Biochemist: Which surface does this 79-residue minibinder cover on its target, a DUF306 domain-containing protein from Odoribacteraceae?

Target: MKTILFLILIGLGVTACNSSRNIVKLTGVKWVLEKLDGKPLQMKENGNKVYIHFNDTEKRADGMAGCNRFFGGYELDGKTLKFSQMGSTRMACPDMEVESAFFKMLENTDRFEIKDHTLLLMNRNQVLAEFKSEPLKEK

Starting binder: VREVELEDPDGRPVRVRWERLAPRRFRFSTDEMEFEEEVQKPNVIRRFAFQMFLQSAGEFTPEQERRAEREFDRRFAQQ

Predicted structure:
Amino acid sequence: MKTILFLILIGLGVTACNSSRNIVKLTGVKWVLEKLDGKPLQMKENGNKVYIHFNDTEKRADGMAGCNRFFGGYELDGKTLKFSQMGSTRMACPDMEVESAFFKMLENTDRFEIKDHTLLLMNRNQVLAEFKSEPLKEK
Amino acid sequence: VREVELEDPDGRPVRVRWERLAPRRFRFSTDEMEFEEEVQKPNVIRRFAFQMFLQSAGEFTPEQERRAEREFDRRFAQQ
């Protein structure tokens, strides 16, 4: 009788199903820009934001680059990250210099790192931009 | 000329229009903005139009944006 029951109780899968480790994923998270070219982001117009969201299903990125929205594709392989075919709305905005610098940063990105709630977009060893994840709302 | 109309978070209508000018060049417009864009892939038309809707509609929560995209896609497909 003992031999049959030993296999059941040690079960199994005890540690496999209980993980809620989504806080370090690139996708499904709104990444708010905090630093660009090593400098804290400074916006002329209060309320304008720069953020990016990565969609895993269609390998799309989109967000705000100031007062203009943007979208494009991305390719991801391990830590390698490259953006492609970026488009944006083209309104005149108080923060056009930030928007231009942001798009140039995306063009130059070739890899990323995530540590805790921070996303770094990089070119080789150079950090181009630093983002913080926005907390998920309770709803 | 084709169009989609959807409500913003305040219930106000936002209309997005697009018109083919050449085989791969389109004019996109809302009441607030207009520009021309070269379209490399058919899916880009829908994506650009939705981003223009979001631009004109203002700020959504992530959940509101997902709901708006689903409804936008449904109406876009009816075009």
């Amino acid at each position: 009788m003992k031999t049959i029951l030993f296999l059941i109780l040690i079960g199994l899968g005890v540690t496999a199903c209980n993980s809620s480790r989504n806080i370090v994923k690139l996708t499904g998270v709104k990444w708010v820009l905090e630093k660009l070219d090593g400098k804290p982001l400074q916006m002329k117009e209060n309320g304008n934001k720069v953020y990016i969201h990565f969609n895993d299903t269609e390998k799309r990125a989109d967000g705000m680059a100031g007062c203009n929205r943007f979208f494009g594709g991305y390719e991801l392989d391990g830590k390698t990250l490259k953006f492609s075919q970026m488009g944006s709305t083209r309104m005149a905005c108080p923060d056009m210099e930030v928007e231009s610098a942001f798009f140039k940063m995306l063009e130059n990105t070739d890899r990323f790192e995530i540590k805790d709630h921070t996303l770094l977009l990089m070119n080789r060893n150079q950090v181009l931009a630093e983002f913080k994840s926005e907390p998920l709302k309770e709803k | 000329v084709r169009e989609v109309e959807l409500e913003d978070p305040d219930g106000r209508p936002v209309r997005v229009r697009w018109e083919r000018l050449a085989p791969r060049r389109f004019r996109f417009s809302t009441d607030e903005m207009e520009f021309e864009e070269e379209v490399q892939k058919p899916n880009v038309i829908r994506r650009f139009a939705f981003q223009m809707f979001l631009q004109s509609a203002g700020e959504f929560t992530p959940e509101q944006e997902r709901r708006a995209e689903r409804e936008f896609d449904r109406r876009f497909a009816q075009q």

Structural biologist: It covers strands bearing target R60, R69 and F71, and the neighboring loop around T89, R90 and M91. Every structure and binding outcome here is computed, not measured.

Biochemist: Do F to V at position 48 and E to R at position 65 improve binding, or are they a liability?

Structural biologist: A predicted liability, so the start remains the working design. Binder F48 lies against target F71 and S88, and binder E65 pairs with target R69. The variant has no reliable placement; lost packing or charge repulsion could be responsible.

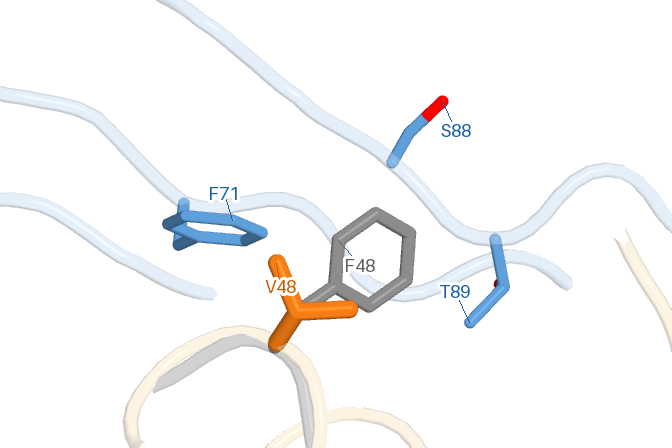
Position 48, old F in gray and new V in orange, overlaid on the earlier pose near target F71 and S88 in blue. Throughout, dashed lines are the polar contacts of just the one model drawn; the text counts only contacts that most of the models share.

Biochemist: Where do R to N at position 46 and Q to I at position 55 leave us?

Structural biologist: Behind the working design in predicted binding. Binder R46 pairs with target E58, while binder Q55 hydrogen-bonds to target T89 and the C67 and R69 backbone. Neither replacement offers the same chemistry, and the new pose is uncertain.

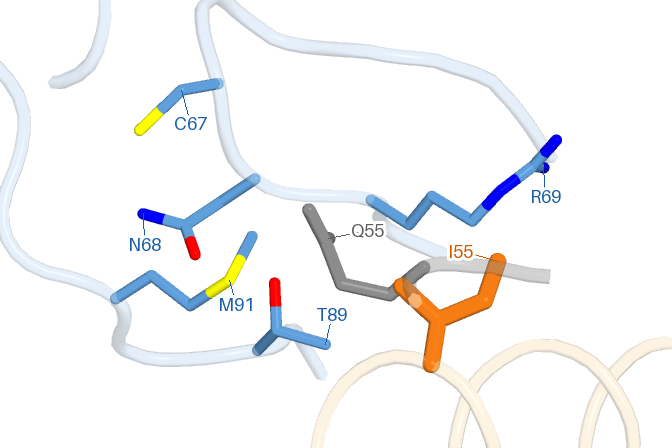
Q to I at position 55, near target C67, R69 and T89.

Biochemist: Should Q to K at position 55 alone keep, gain or lose binding?

Structural biologist: It is expected to lose binding, with no dependable pose. Glutamine both donates and accepts hydrogen bonds; lysine only donates, and probably brings unwelcome positive charge beside target R69.

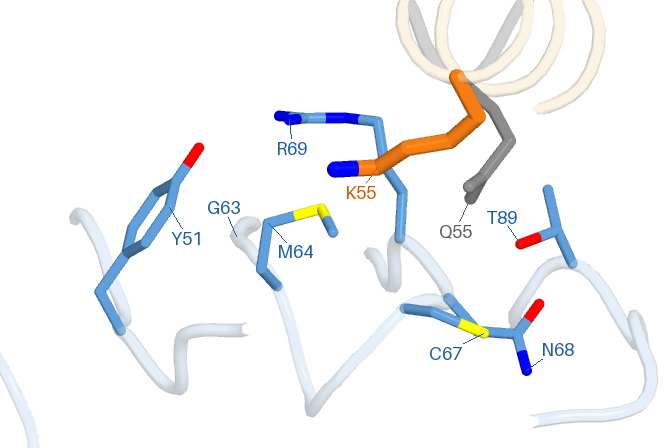
Q to K at position 55, overlaid on the earlier pose near target C67, R69 and T89.

Biochemist: What does P to D at position 62 do?

Structural biologist: It strengthens predicted binding and is carried forward. The proline, in the binder's second helix, has no lasting target contact, whereas aspartate forms a salt bridge with target K30.

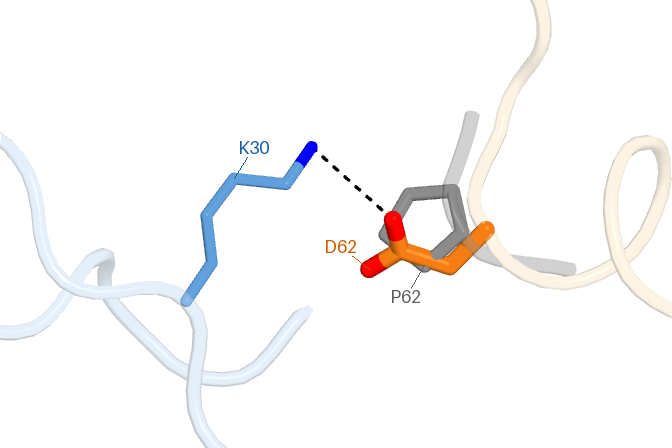
P to D at position 62, beside target K30.

Biochemist: Is L to I at position 54 a help or a liability?

Structural biologist: A predicted liability. Binder L54 rests against target R69, and the variant cannot be placed reliably. Isoleucine branches nearer the backbone, which may suit both helix and contact less well.

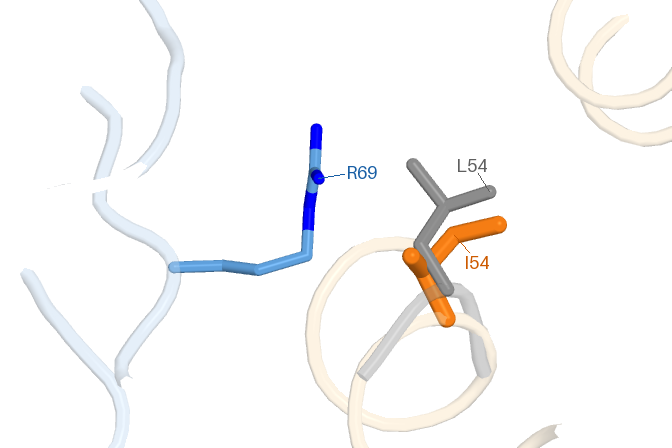
L to I at position 54, beside target R69.

Biochemist: Where does Q to A at position 51 stand?

Structural biologist: Ahead in the predictions, so it joins the working design. Alanine gives up a hydrogen bond to target R69 but still touches F71, and binder D62 and E63 gain contacts with target K137. A small, helix-favoring residue may let the binder settle better.

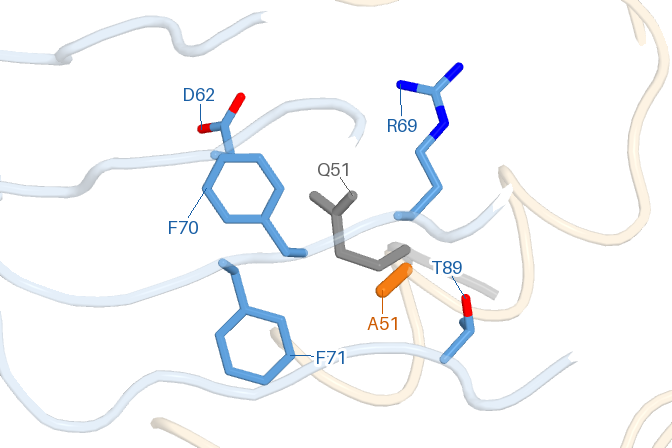
Q to A at position 51, near target R69 and F71.

Biochemist: What is expected of F to D at position 35 with Q to Y at position 55?

Structural biologist: A large predicted loss. Binder F35's packing against target R90 and binder Q55's hydrogen bonds give way to an uncertain pose. Tyrosine may be too bulky here, though either mutation could contribute.

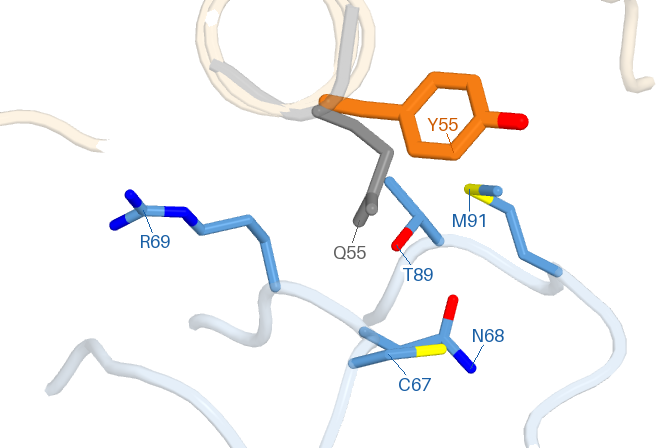
Q to Y at position 55, overlaid on the earlier pose near target C67, R69 and T89.

Biochemist: How does V to L at position 44 affect binding?

Structural biologist: It strengthens modelled binding and is kept. The side chain trades target F71 for Q85, perhaps through its longer reach, although binder R46 loses its salt bridge to target E58.

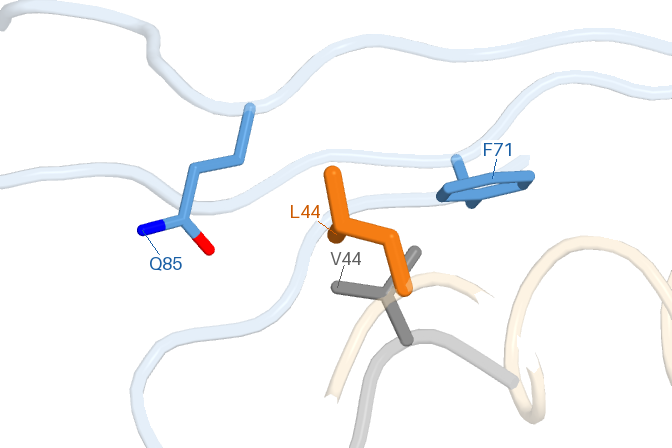
V to L at position 44, near target F71 and Q85.

Biochemist: Do E to L at position 37 and F to L at position 48 help or hurt?

Structural biologist: They hurt predicted binding badly. Binder position 37 loses its salt bridge and only grazes target R90, while position 48 keeps target F71 but loses G87. Their shares of the damage cannot be separated.

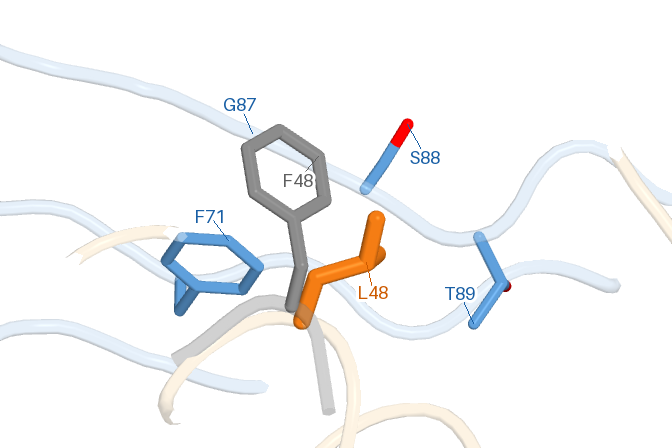
F to L at position 48, near target F71 and G87.

Biochemist: How does F to M at position 48 compare with the working design?

Structural biologist: About level in the predictions, so phenylalanine stays. Methionine keeps target F71 and swaps G87 for S88, while binder K41 reaches target Q85. A long, flexible hydrophobic chain apparently substitutes for the ring.

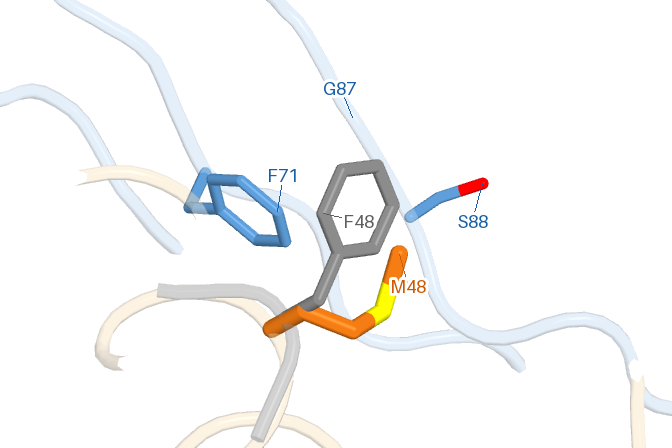
F to M at position 48, near target F71, G87 and S88.

Biochemist: Would D to E at position 73 keep, gain or lose binding?

Structural biologist: It is expected to lose a great deal, leaving no trustworthy pose. Binder D73 has no consistent target contact in the working design, so the contacts don't explain this.

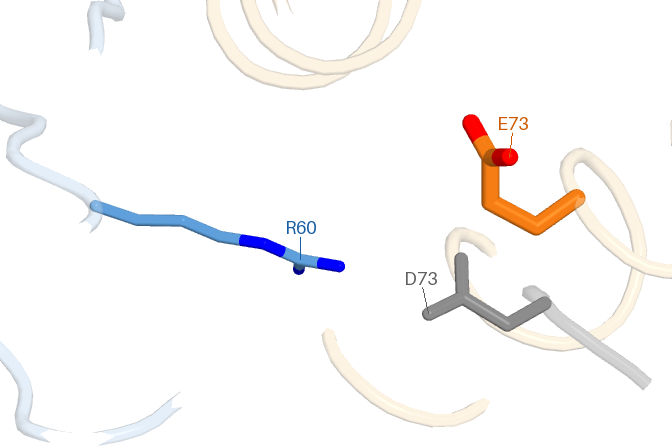
D to E at position 73, overlaid on the earlier pose near target R60.

Biochemist: What does D to I at position 62 do?

Structural biologist: Predicted binding holds about steady, and aspartate stays. Isoleucine exchanges the salt bridge to target K30 and contacts with L136 and K137 for packing against K30 and H53. The charge seems dispensable.

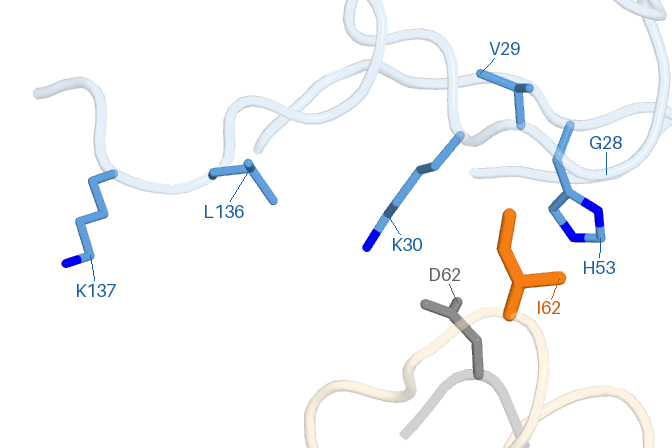
D to I at position 62, near target K30, H53 and K137.

Biochemist: Are F to E at position 35 and M to S at position 52 an improvement or a liability?

Structural biologist: A predicted liability, although glutamate adds hydrogen bonds to the target's R90 and M91 backbone. Binder position 52 only brushes target T89 either way, and binder D62 loses contacts with target K137. Partly burying a charge, or weakening the helix with serine, might outweigh the new bonds.

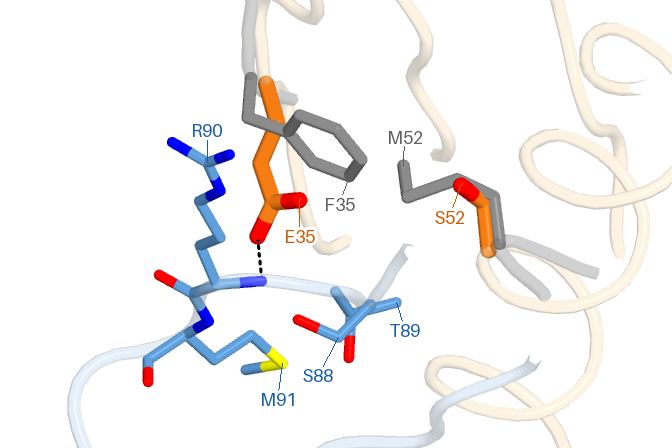
F to E at position 35 and M to S at position 52, near target T89, R90 and M91.

Biochemist: Where does D back to P at position 62 rank?

Structural biologist: Behind the working design, by prediction. Contacts with target K30, L136 and K137 disappear, as does binder E63's backbone bond to K137. Since isoleucine is tolerated, proline's constrained backbone or lack of replacement contacts may be the problem.

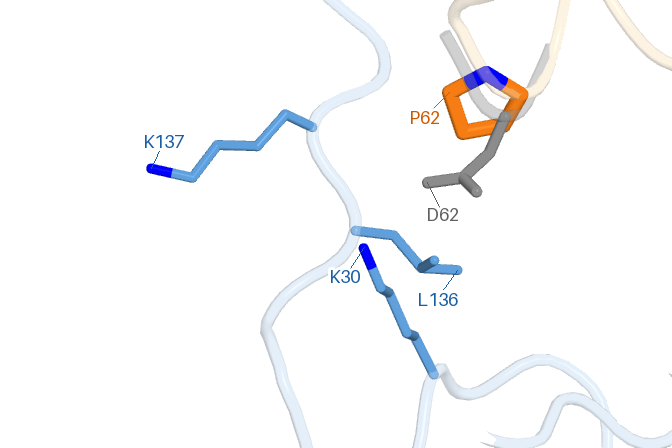
D to P at position 62, near target K30, L136 and K137.

Biochemist: What should I expect from T to F at position 61?

Structural biologist: A large loss of computed binding. Binder T61, in a loop, leans on target K139; phenylalanine finds no stable partner. The pose shifts and binder L44 leaves target Q85, suggesting the ring is hard to accommodate.

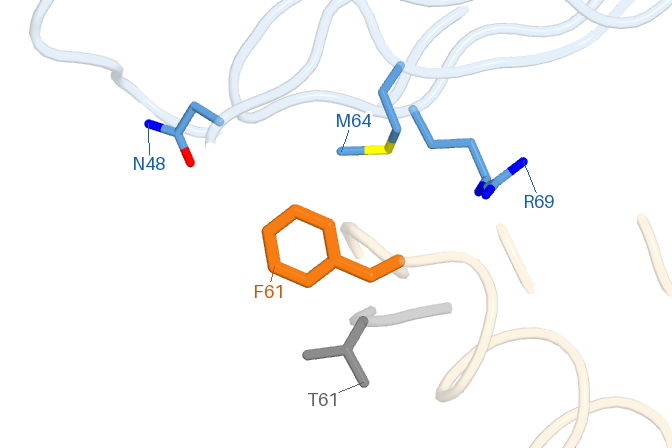
T to F at position 61, with the old binder overlaid on the new pose near target N48, M64 and R69.

Biochemist: What do R to N at position 47 and E to W at position 63 do?

Structural biologist: They strengthen predicted binding, and both go forward. Asparagine keeps target F71 but loses backbone bonds to A61 and G72. Tryptophan retains contacts with target K137 and E138. The mutations remove like charges near target R60 and E138 respectively, and either could help.

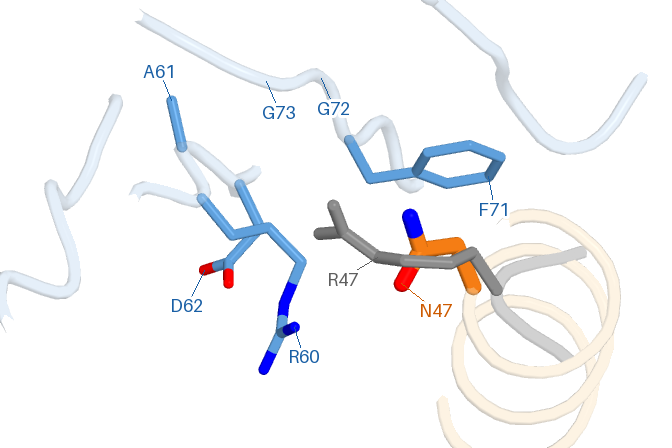
R to N at position 47, near target R60, F71 and G72.

Biochemist: Do F to Q at position 35 and N back to R at position 47 help or hurt?

Structural biologist: They improve modelled binding, and both are kept. Glutamine preserves packing against target R90, adds T89, and hydrogen-bonds to the S88 and R90 backbone. Arginine regains its bonds to target A61 and G72, and binder D73 pairs with target R60. Neither mutation can take sole credit.

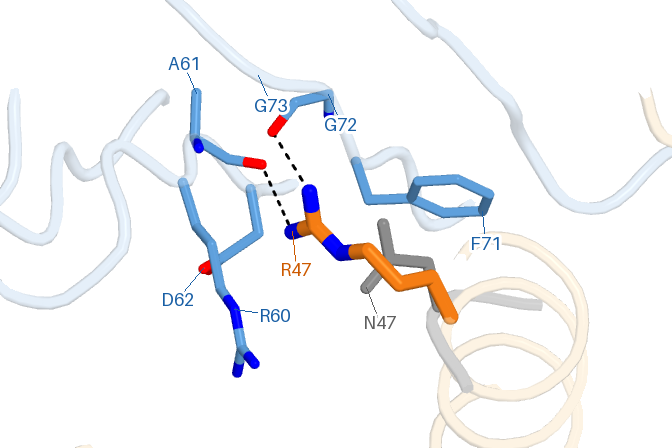
N to R at position 47, near target R60, A61 and G72.

Biochemist: Where does E to Y at position 37 with E to N at position 65 stand?

Structural biologist: Far behind in predicted binding. Salt bridges to target R90 and R69 give way to glancing contacts, tyrosine with target M86 and G87, asparagine with R69. That suggests at least one of these charge pairs matters.

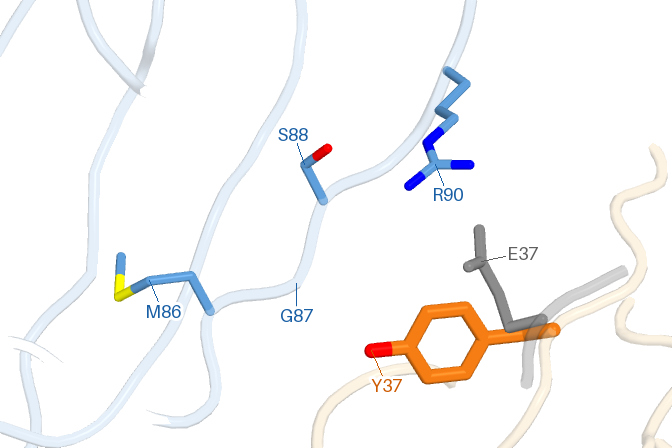
E to Y at position 37, near target M86, G87 and R90.

Biochemist: Which design is best overall?

Structural biologist: The one carrying Q35, L44, A51, D62 and W63. It ranks far above the start, with a confidently predicted interface.

Its sequence: VREVELEDPDGRPVRVRWERLAPRRFRFSTDEMEQEEEVQKPNLIRRFAFAMFLQSAGEFTDWQERRAEREFDRRFAQQ

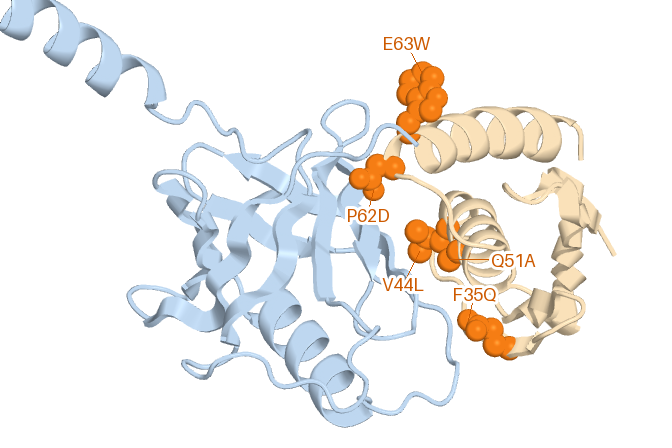
The whole final complex, target pale blue and binder pale orange, with side chains that differ from the start as orange spheres.

Biochemist: What does this target want from a binder?

Structural biologist: The predictions favor a first helix with phenylalanine or methionine at 48 and a small residue at 51 against target F71, leucines at 44 and 54 against target Q85 and R69, and glutamine at 55 bonding to the target backbone. Around these, they favor binder E37, E65 and D73 facing target R90, R69 and R60. Binder Q35, R47 and W63 also fit, though like E37 and E65 they are judged only in paired mutations. Binder position 62 takes aspartate or isoleucine beside target K30. The predictions argue against replacing binder Q55, stripping those acids, or introducing isoleucine at 54, phenylalanine at 61, proline at 62 or glutamate at 73.